The target is a gamma-glutamyl-gamma-aminobutyrate hydrolase family protein from Chloroflexota.

Target sequence: MLIGMSMRITENSSYVEYRDSISHDWVNYLNKYDISPLLIPNNLANINQFLNSVDISGIIITGGDSIIHAPTNPNESIYHQRDVTEWDILTIGIKKKLPILGTCRGFQMINKYFGGNITKNISTTYKHTVAHEHQIDLLENPITSGFSNHKSSVNSYHDDGVSILDLSDELNPFATWNNQIIEGLYHPKLPIVGIQWHPERSPNSKDLDEIILRYWMNQCN

Starting nanobody, numbered sequentially along the chain: QVQLVESGGGLVQAGGSLRLSCAASGSIEIILAMGWYRQAPGKQRELVATINSGSLTKYADSVKGRFTISRDNAKNTVYLQMNSLKPEDTAVYYCRHYFIESRRLVSYWGQGTQVTVSS

This is the structural model for those sequences.
Amino acid sequence: MLIGMSMRITENSSYVEYRDSISHDWVNYLNKYDISPLLIPNNLANINQFLNSVDISGIIITGGDSIIHAPTNPNESIYHQRDVTEWDILTIGIKKKLPILGTCRGFQMINKYFGGNITKNISTTYKHTVAHEHQIDLLENPITSGFSNHKSSVNSYHDDGVSILDLSDELNPFATWNNQIIEGLYHPKLPIVGIQWHPERSPNSKDLDEIILRYWMNQCN
Amino acid sequence: QVQLVESGGGLVQAGGSLRLSCAASGSIEIILAMGWYRQAPGKQRELVATINSGSLTKYADSVKGRFTISRDNAKNTVYLQMNSLKPEDTAVYYCRHYFIESRRLVSYWGQGTQVTVSS
């Protein structure tokens, strides 16, 4: 199946040149599930025409970097193009009723799209240590019903997140850290799932990640 | 079922103070966070202040330094001390509490209490 993929903006270290990039971890992860990525550039003049030219089965909004709500300088204006592109991808994907999966930053972008907020500086504010792994609790939900445990260990590479207080009222949580930070969310009516961790980075949560991904893929048919 | 009851609203002169209370009653399992929101006529409801189970507080920029949120866990009550009140603080103030019930995240709203600040 063909899945549209958002990309991060990176800068050449030797001279001014902006690039769109995706980690090889993503491609390696998707190969296990016979998923072909369609990479979506951040500087398209007409993203609607781009997405209409190919029949995609779903969308993944990737991680990396922070969301820039309001750029304050020319450099932030360039990186903000990713925010604008991902917002447009969400709008078009929802209109087309495409399944959407967001990871890390993509999870946060979904929450913001539906009227939620981003919780800054989680490591300092909630004493949320950026570590290899931390434990999450699974709430009642339709996504992980095949997973027998109500707890799992997932990787954590983020300093921004979504507290309970910042979660959109239109979204349901399915996973939390320390009863304070939302680590998994879904839309009750649309085929939209978000996770704050990185399944592509070989976490100890492989069985949970497969259940979540297969739940989401079943909606891509 | 949880019910939230706000009290402490009223009419006050600019520069004055009010203290709002919101008491939670009913079948309470685990309180995760509590907060105050307000809605002025013709405007959308906005966040004023929040406090979580670890006593971490957050405030809207418009009220920082003037308002203080606090809680009494023994009474399942959250308070909003409002000092140096301004006419733009005039609104209906709502409390909201977040709970885990039967492995679900739920929240409840109070009915609201009117705060009116005269110039």

All structures and verdicts on binding here came from computed predictions of the interface, not from measurement.

The first mutant combined Thr50Asp, Lys58His and Arg96Val in the nanobody. Thr50 had rested on target Leu165, while Lys58 and Arg96 formed salt bridges with target Asp166 and Asp169, respectively. The mutant was predicted to bind far worse, and the starting design remained the current lead. Asp50 still met Leu165, but both bridges were gone. Removing positive charge and adding negative charge probably suited this acidic stretch poorly.

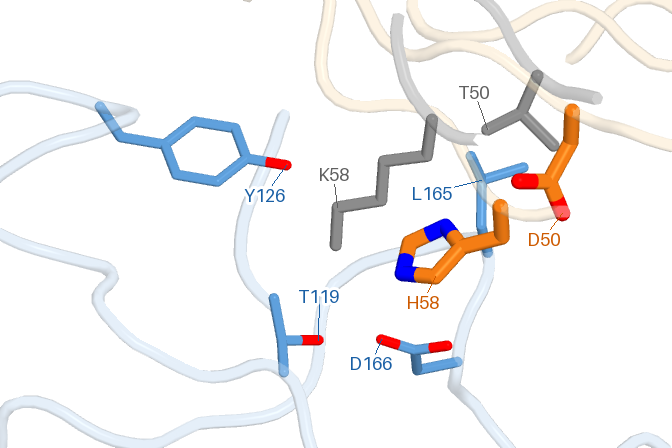
Lys58His and Thr50Asp near target Leu165 and Asp166, with old side chains gray, new ones orange and target residues blue. Only one of the repeated predictions is pictured each time, with dashes for its possible hydrogen bonds; the text goes by what most predictions agree on, which may be fewer bonds.

Arg103Ile and Leu105Met altered CDR3. Arg103 had made a salt bridge with target Glu140 and hydrogen bonds to His150 and the backbone of Leu138 and Leu139; Leu105 lay against target Ile164 and Pro173. This pair scored far below the current lead. Met105 preserved the packing, and Ile103 kept a backbone-to-backbone hydrogen bond with Glu140. Isoleucine cannot make arginine's polar side-chain contacts, which may explain the drop.

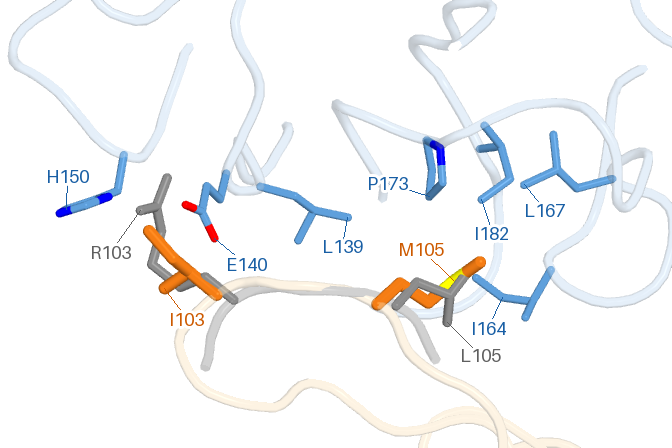
Arg103Ile and Leu105Met with target Glu140, His150, Ile164 and Pro173.

In CDR2, Asn52Gln and Leu56Ile replaced a hydrogen-bond partner of target Gln180 and a side chain lying on target Thr125 and Tyr126. The mutant outperformed the starting design in silico and became the current lead. Gln52 hydrogen-bonded to Tyr126 and packed against both it and target Leu165, while Ile56 stayed on Tyr126. The longer amide plausibly reached more of the surface.

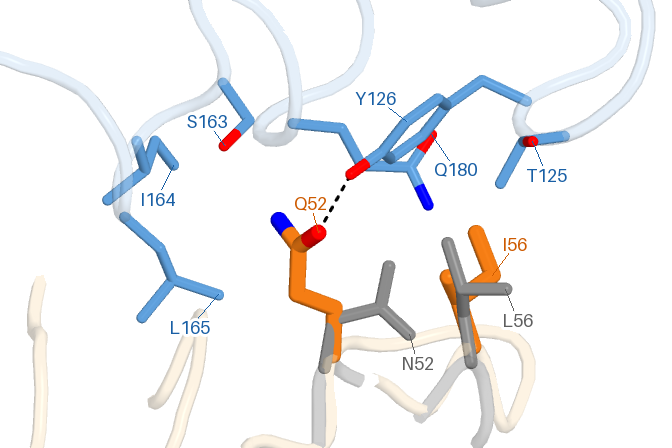
Asn52Gln and Leu56Ile among target Thr125, Tyr126, Leu165 and Gln180.

Leu32Met and Arg104Lys came next. In CDR1, Leu32 had touched target Ile164 and Asn179; in CDR3, Arg104 leaned on target Glu140. The model rated this mutant less likely to bind, and it was dropped. Both replacements kept their partners, but binder Ser53 lost its hydrogen bond to target Gln180, and binder Arg103 its bridge to Glu140. The cost may therefore have been indirect.

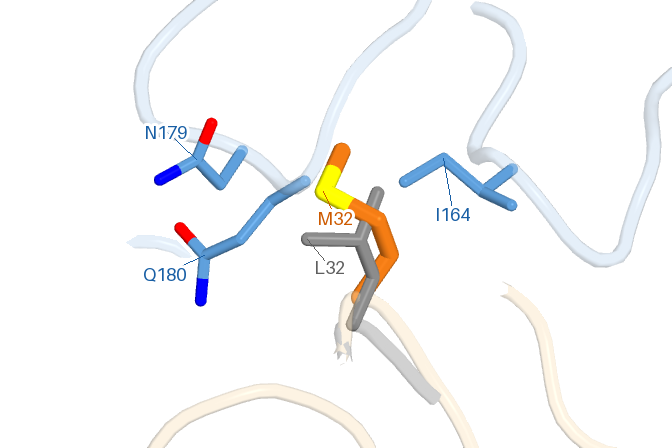
Leu32Met beside target Ile164, Asn179 and Gln180.

Ile56Met, Arg96Leu and Leu105Phe changed the residues facing target Tyr126, Asp169 and the Ile164–Pro173 patch, respectively. The combination was predicted to be highly damaging. Met56 covered Thr125 and Tyr126, Phe105 reached only Pro173, and Leu96 found no lasting partner. As with valine at 96, the lost salt bridge to Asp169 was a likely contributor.

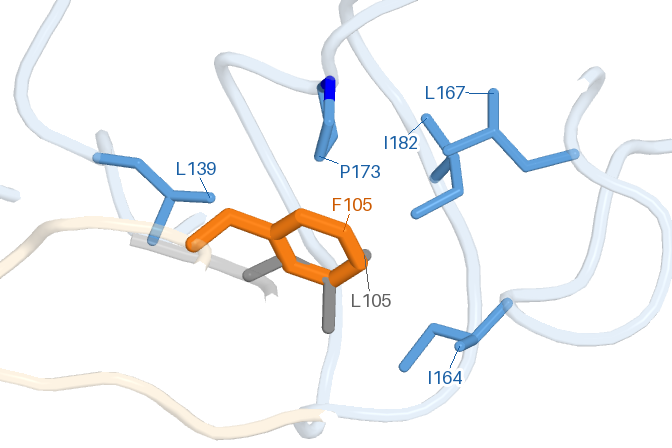
Leu105Phe near target Ile164, Leu167 and Pro173.

Tyr98Ile removed a CDR3 ring from target Ile164 and Leu165, and Arg103Tyr replaced the arginine bonded to target Leu138, Leu139, Glu140 and His150. The mutant was far less likely to bind, by the model. Ile98 retained both hydrophobic partners, while Tyr103 lay on Leu139 and kept only the backbone bond to Glu140. Lost polar contacts or a poorer fit at 98 could have been responsible.

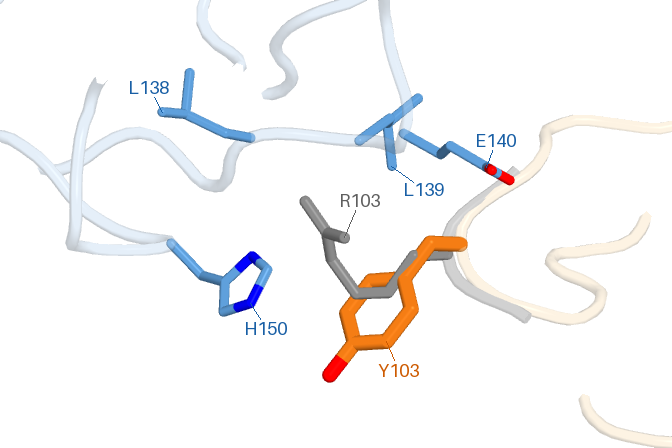
Arg103Tyr with target Leu138, Leu139, Glu140 and His150.

Another mutant carried Tyr98Arg, Leu105Phe and Val106Gly. Tyr98 had covered target Ile164 and Leu165, Leu105 had touched target Ile164 and Pro173, and Val106 had no consistent contact. It scored above the current lead and replaced it. Arg98 packed against Ile164 and hydrogen-bonded to its backbone, Phe105 kept both partners, and Gly106 remained uninvolved. Arginine's aliphatic stem and charged tip may suit a hydrophobic patch bordered by aspartates. Phe105 had now appeared in both a loss and a gain, leaving its own contribution uncertain.

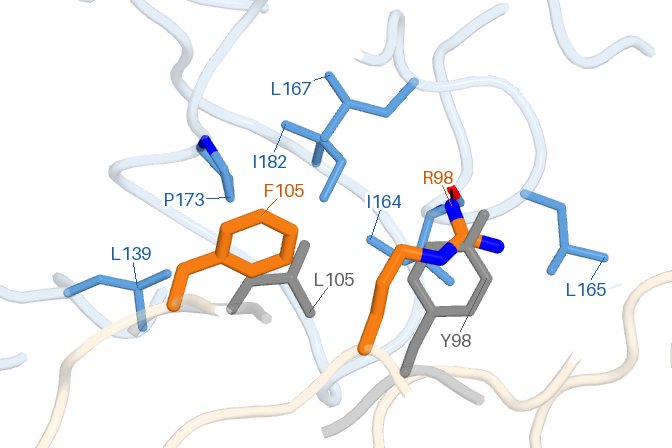
Leu105Phe and Tyr98Arg around target Ile164, Leu165 and Pro173.

Leu32Tyr and Ala33Ile enlarged two CDR1 residues that touched target Ile164, with Leu32 also meeting target Asn179. Predicted binding was much worse. Ile33 added a contact with target Leu165, but Tyr32 left Ile164. Binder Thr50 also came off Leu165, and binder Gln52 off target Tyr126, suggesting that the added bulk disturbed neighboring CDR2.

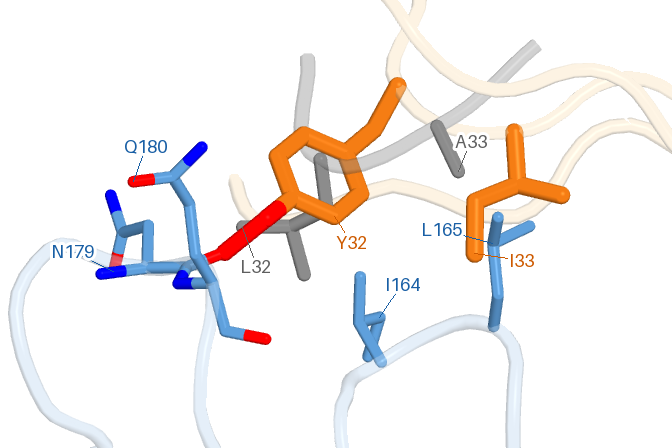
Leu32Tyr and Ala33Ile facing target Ile164, Leu165 and Asn179.

Gln52Asp was paired with Ser107Asn. Gln52 had hydrogen-bonded to target Tyr126 and touched Ile164 and Leu165, whereas Ser107 had no regular partner. The pair was predicted to be advantageous and gave the new current lead. Asp52 hydrogen-bonded to target Gln180 and rested on Leu165, while Asn107 stayed out of contact. Binder Arg98 gained hydrogen bonds to the backbone of target Leu167 and Ser168, so the benefit may have come partly from a better-seated CDR3.

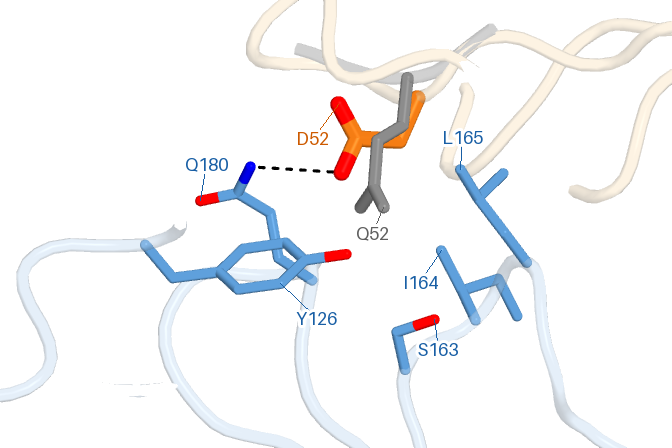
Gln52Asp among target Tyr126, Leu165 and Gln180.

Lys58Arg changed the residue that lay on target Leu165 and bridged to Asp166. With it, Arg103Tyr again replaced the arginine contacting target Leu138, Glu140 and His150. The mutant scored about level with the current lead, which was retained. Arg58 reproduced lysine's contacts, and Tyr103 packed on His150 while keeping the backbone bond to Glu140. Arginine at 103 thus appeared dispensable in this setting, although Arg58 could have masked a cost.

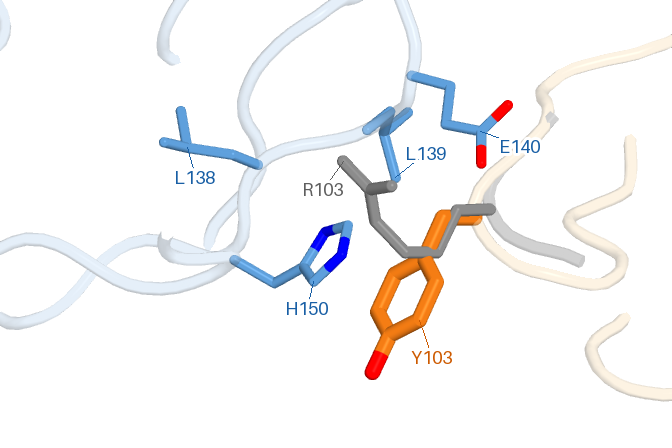
Arg103Tyr beside target Leu138, Glu140 and His150.

Ser53Asp and Ile56Val followed. Ser53 had only grazed target Asn178, Asn179 and Gln180, and Ile56 lay across target Thr125, Tyr126 and Leu165. The mutations were predicted to be tolerated, without a gain, and were not kept. Asp53 made no persistent contact, while Val56 held the same partners as isoleucine. A smaller branched side chain apparently sufficed there.

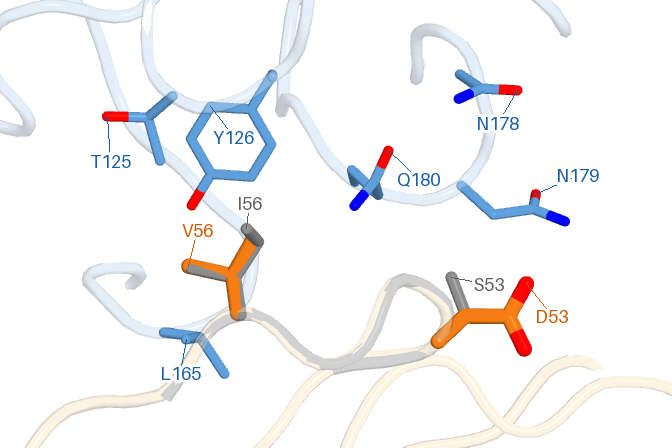
Ile56Val and Ser53Asp near target Tyr126, Leu165, Asn179 and Gln180.

Asp52Ile, Ile100Phe and Arg103His were then combined. Asp52 had bonded to target Gln180, Ile100 had touched target Leu139, and Arg103 had engaged target Leu138, Glu140 and His150. This mutant underperformed badly in silico. Phe100 extended to target Pro173 and Thr176, but the side-chain hydrogen bonds at 52 and 103 vanished. The nanobody shifted, pulling its Leu32, Ala33 and Thr50 off target Asn179, Ile164 and Leu165, respectively. The extra packing seemingly could not offset these losses.

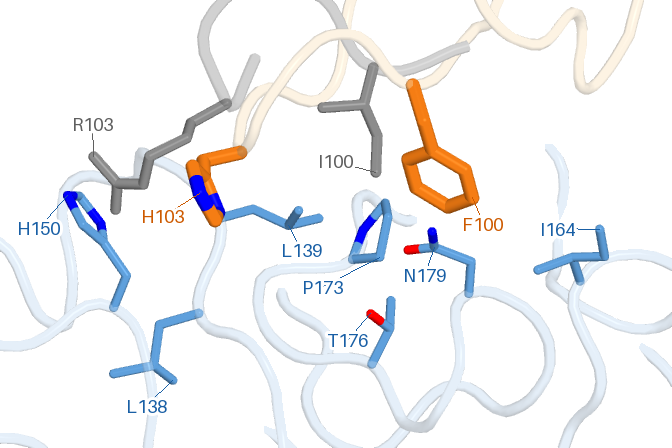
Arg103His and Ile100Phe with target Leu139, His150, Pro173 and Thr176.

Thr50Ile, Arg103Leu and Phe105Leu placed aliphatic side chains where the originals had met target Leu165, the Leu138–Glu140–His150 cluster and Pro173, respectively. The result scored below the current lead. Packing on Leu165, His150 and Pro173 survived, but Leu103 offered no side-chain hydrogen bonds. Binder Arg98 also lost its links to target Leu167, Ser168 and Asp169, which may have mattered as much as any local change.

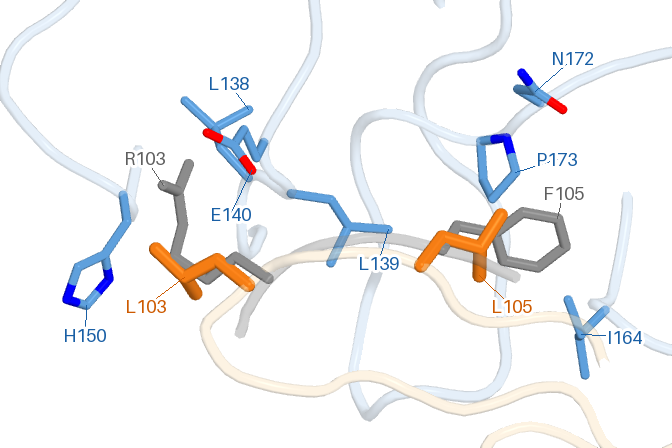
Arg103Leu and Phe105Leu near target Glu140, His150 and Pro173.

Asp52Ile returned with Arg103Gln, again replacing the partners of target Gln180 and of target Leu138, Glu140 and His150. The model judged the mutant much less likely to bind. Ile52 packed broadly on target Tyr126, Ile164, Leu165 and Gln180 but made no hydrogen bond, and Gln103 kept only the backbone pairing with Glu140. Binder Arg98 again lost its links to target Leu167, Ser168 and Asp169. Wider hydrophobic contact was probably a poor trade for these polar interactions.

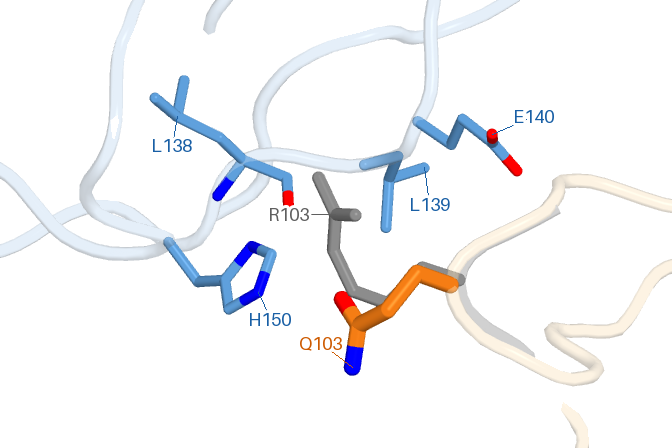
Arg103Gln with target Leu138, Leu139, Glu140 and His150.

Ser53Gln and Ser102Arg lengthened two peripheral residues, one brushing target Asn178, Asn179 and Gln180, the other target Glu140. Predicted binding was essentially unchanged, and the current lead stood. Gln53 gained a hydrogen bond to the backbone of Asn178, while Arg102 still hardly reached Glu140. Contacts at these edges apparently counted for little.

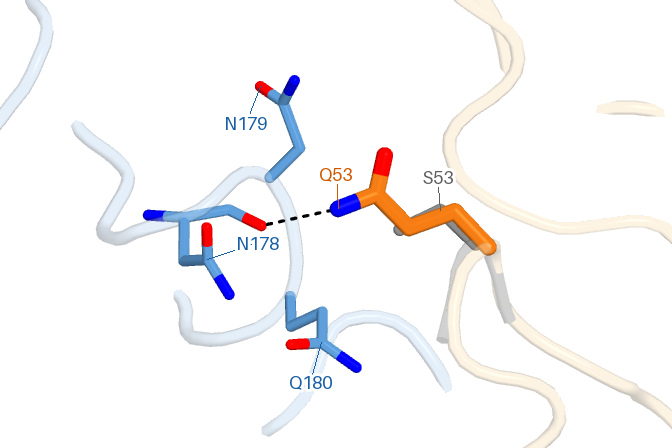
Ser53Gln beside target Asn178, Asn179 and Gln180.

The best design overall carried Asn52Asp, Leu56Ile, Tyr98Arg, Leu105Phe, Val106Gly and Ser107Asn. It was predicted to bind far better than the starting nanobody, with a confidently modelled interface.

Final sequence: QVQLVESGGGLVQAGGSLRLSCAASGSIEIILAMGWYRQAPGKQRELVATIDSGSITKYADSVKGRFTISRDNAKNTVYLQMNSLKPEDTAVYYCRHRFIESRRFGNYWGQGTQVTVSS

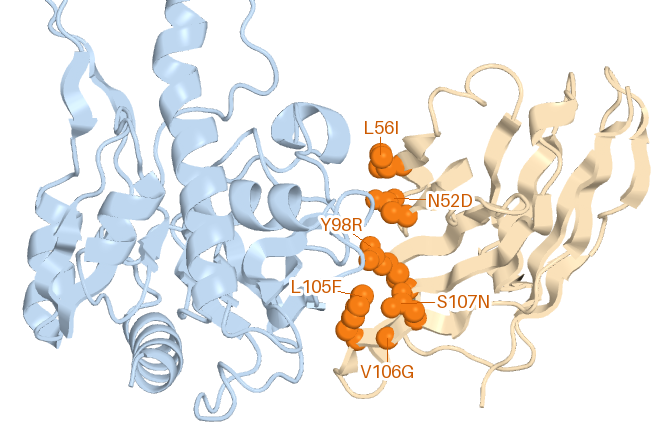
The whole final complex, with the target pale blue, the nanobody pale orange and the side chains that differ from the start as orange spheres.

The predictions favored a binder that covered target Ile164 and Leu165 while meeting the nearby aspartates with positive charge. Binder Lys58 or Arg58 paired with target Asp166, and binder Arg96 with Asp169. Binder Arg98 served both needs, packing on Ile164, bridging to Asp169 and hydrogen-bonding to the target backbone. Binder position 52 did best with a polar side chain, notably aspartate bonded to target Gln180.

Around this center, the favored binder residues were Leu32 and a small Ala33 against target Ile164, Thr50 on Leu165, isoleucine or valine at 56 on Tyr126, Ile100 on Leu139, and a hydrophobic residue at 105 on Pro173. Binder position 103 paired with the backbone of target Glu140 whatever its side chain; arginine added further hydrogen bonds, and tyrosine was tolerated in one setting. Binder positions 53 and 102 appeared permissive.

Because mutations always came in groups, their individual effects remained inferences. With that caution, the predictions argued against removing the charge at binder position 96, adding bulk at 32 and 33 together, or placing aliphatic side chains at 52 or 103.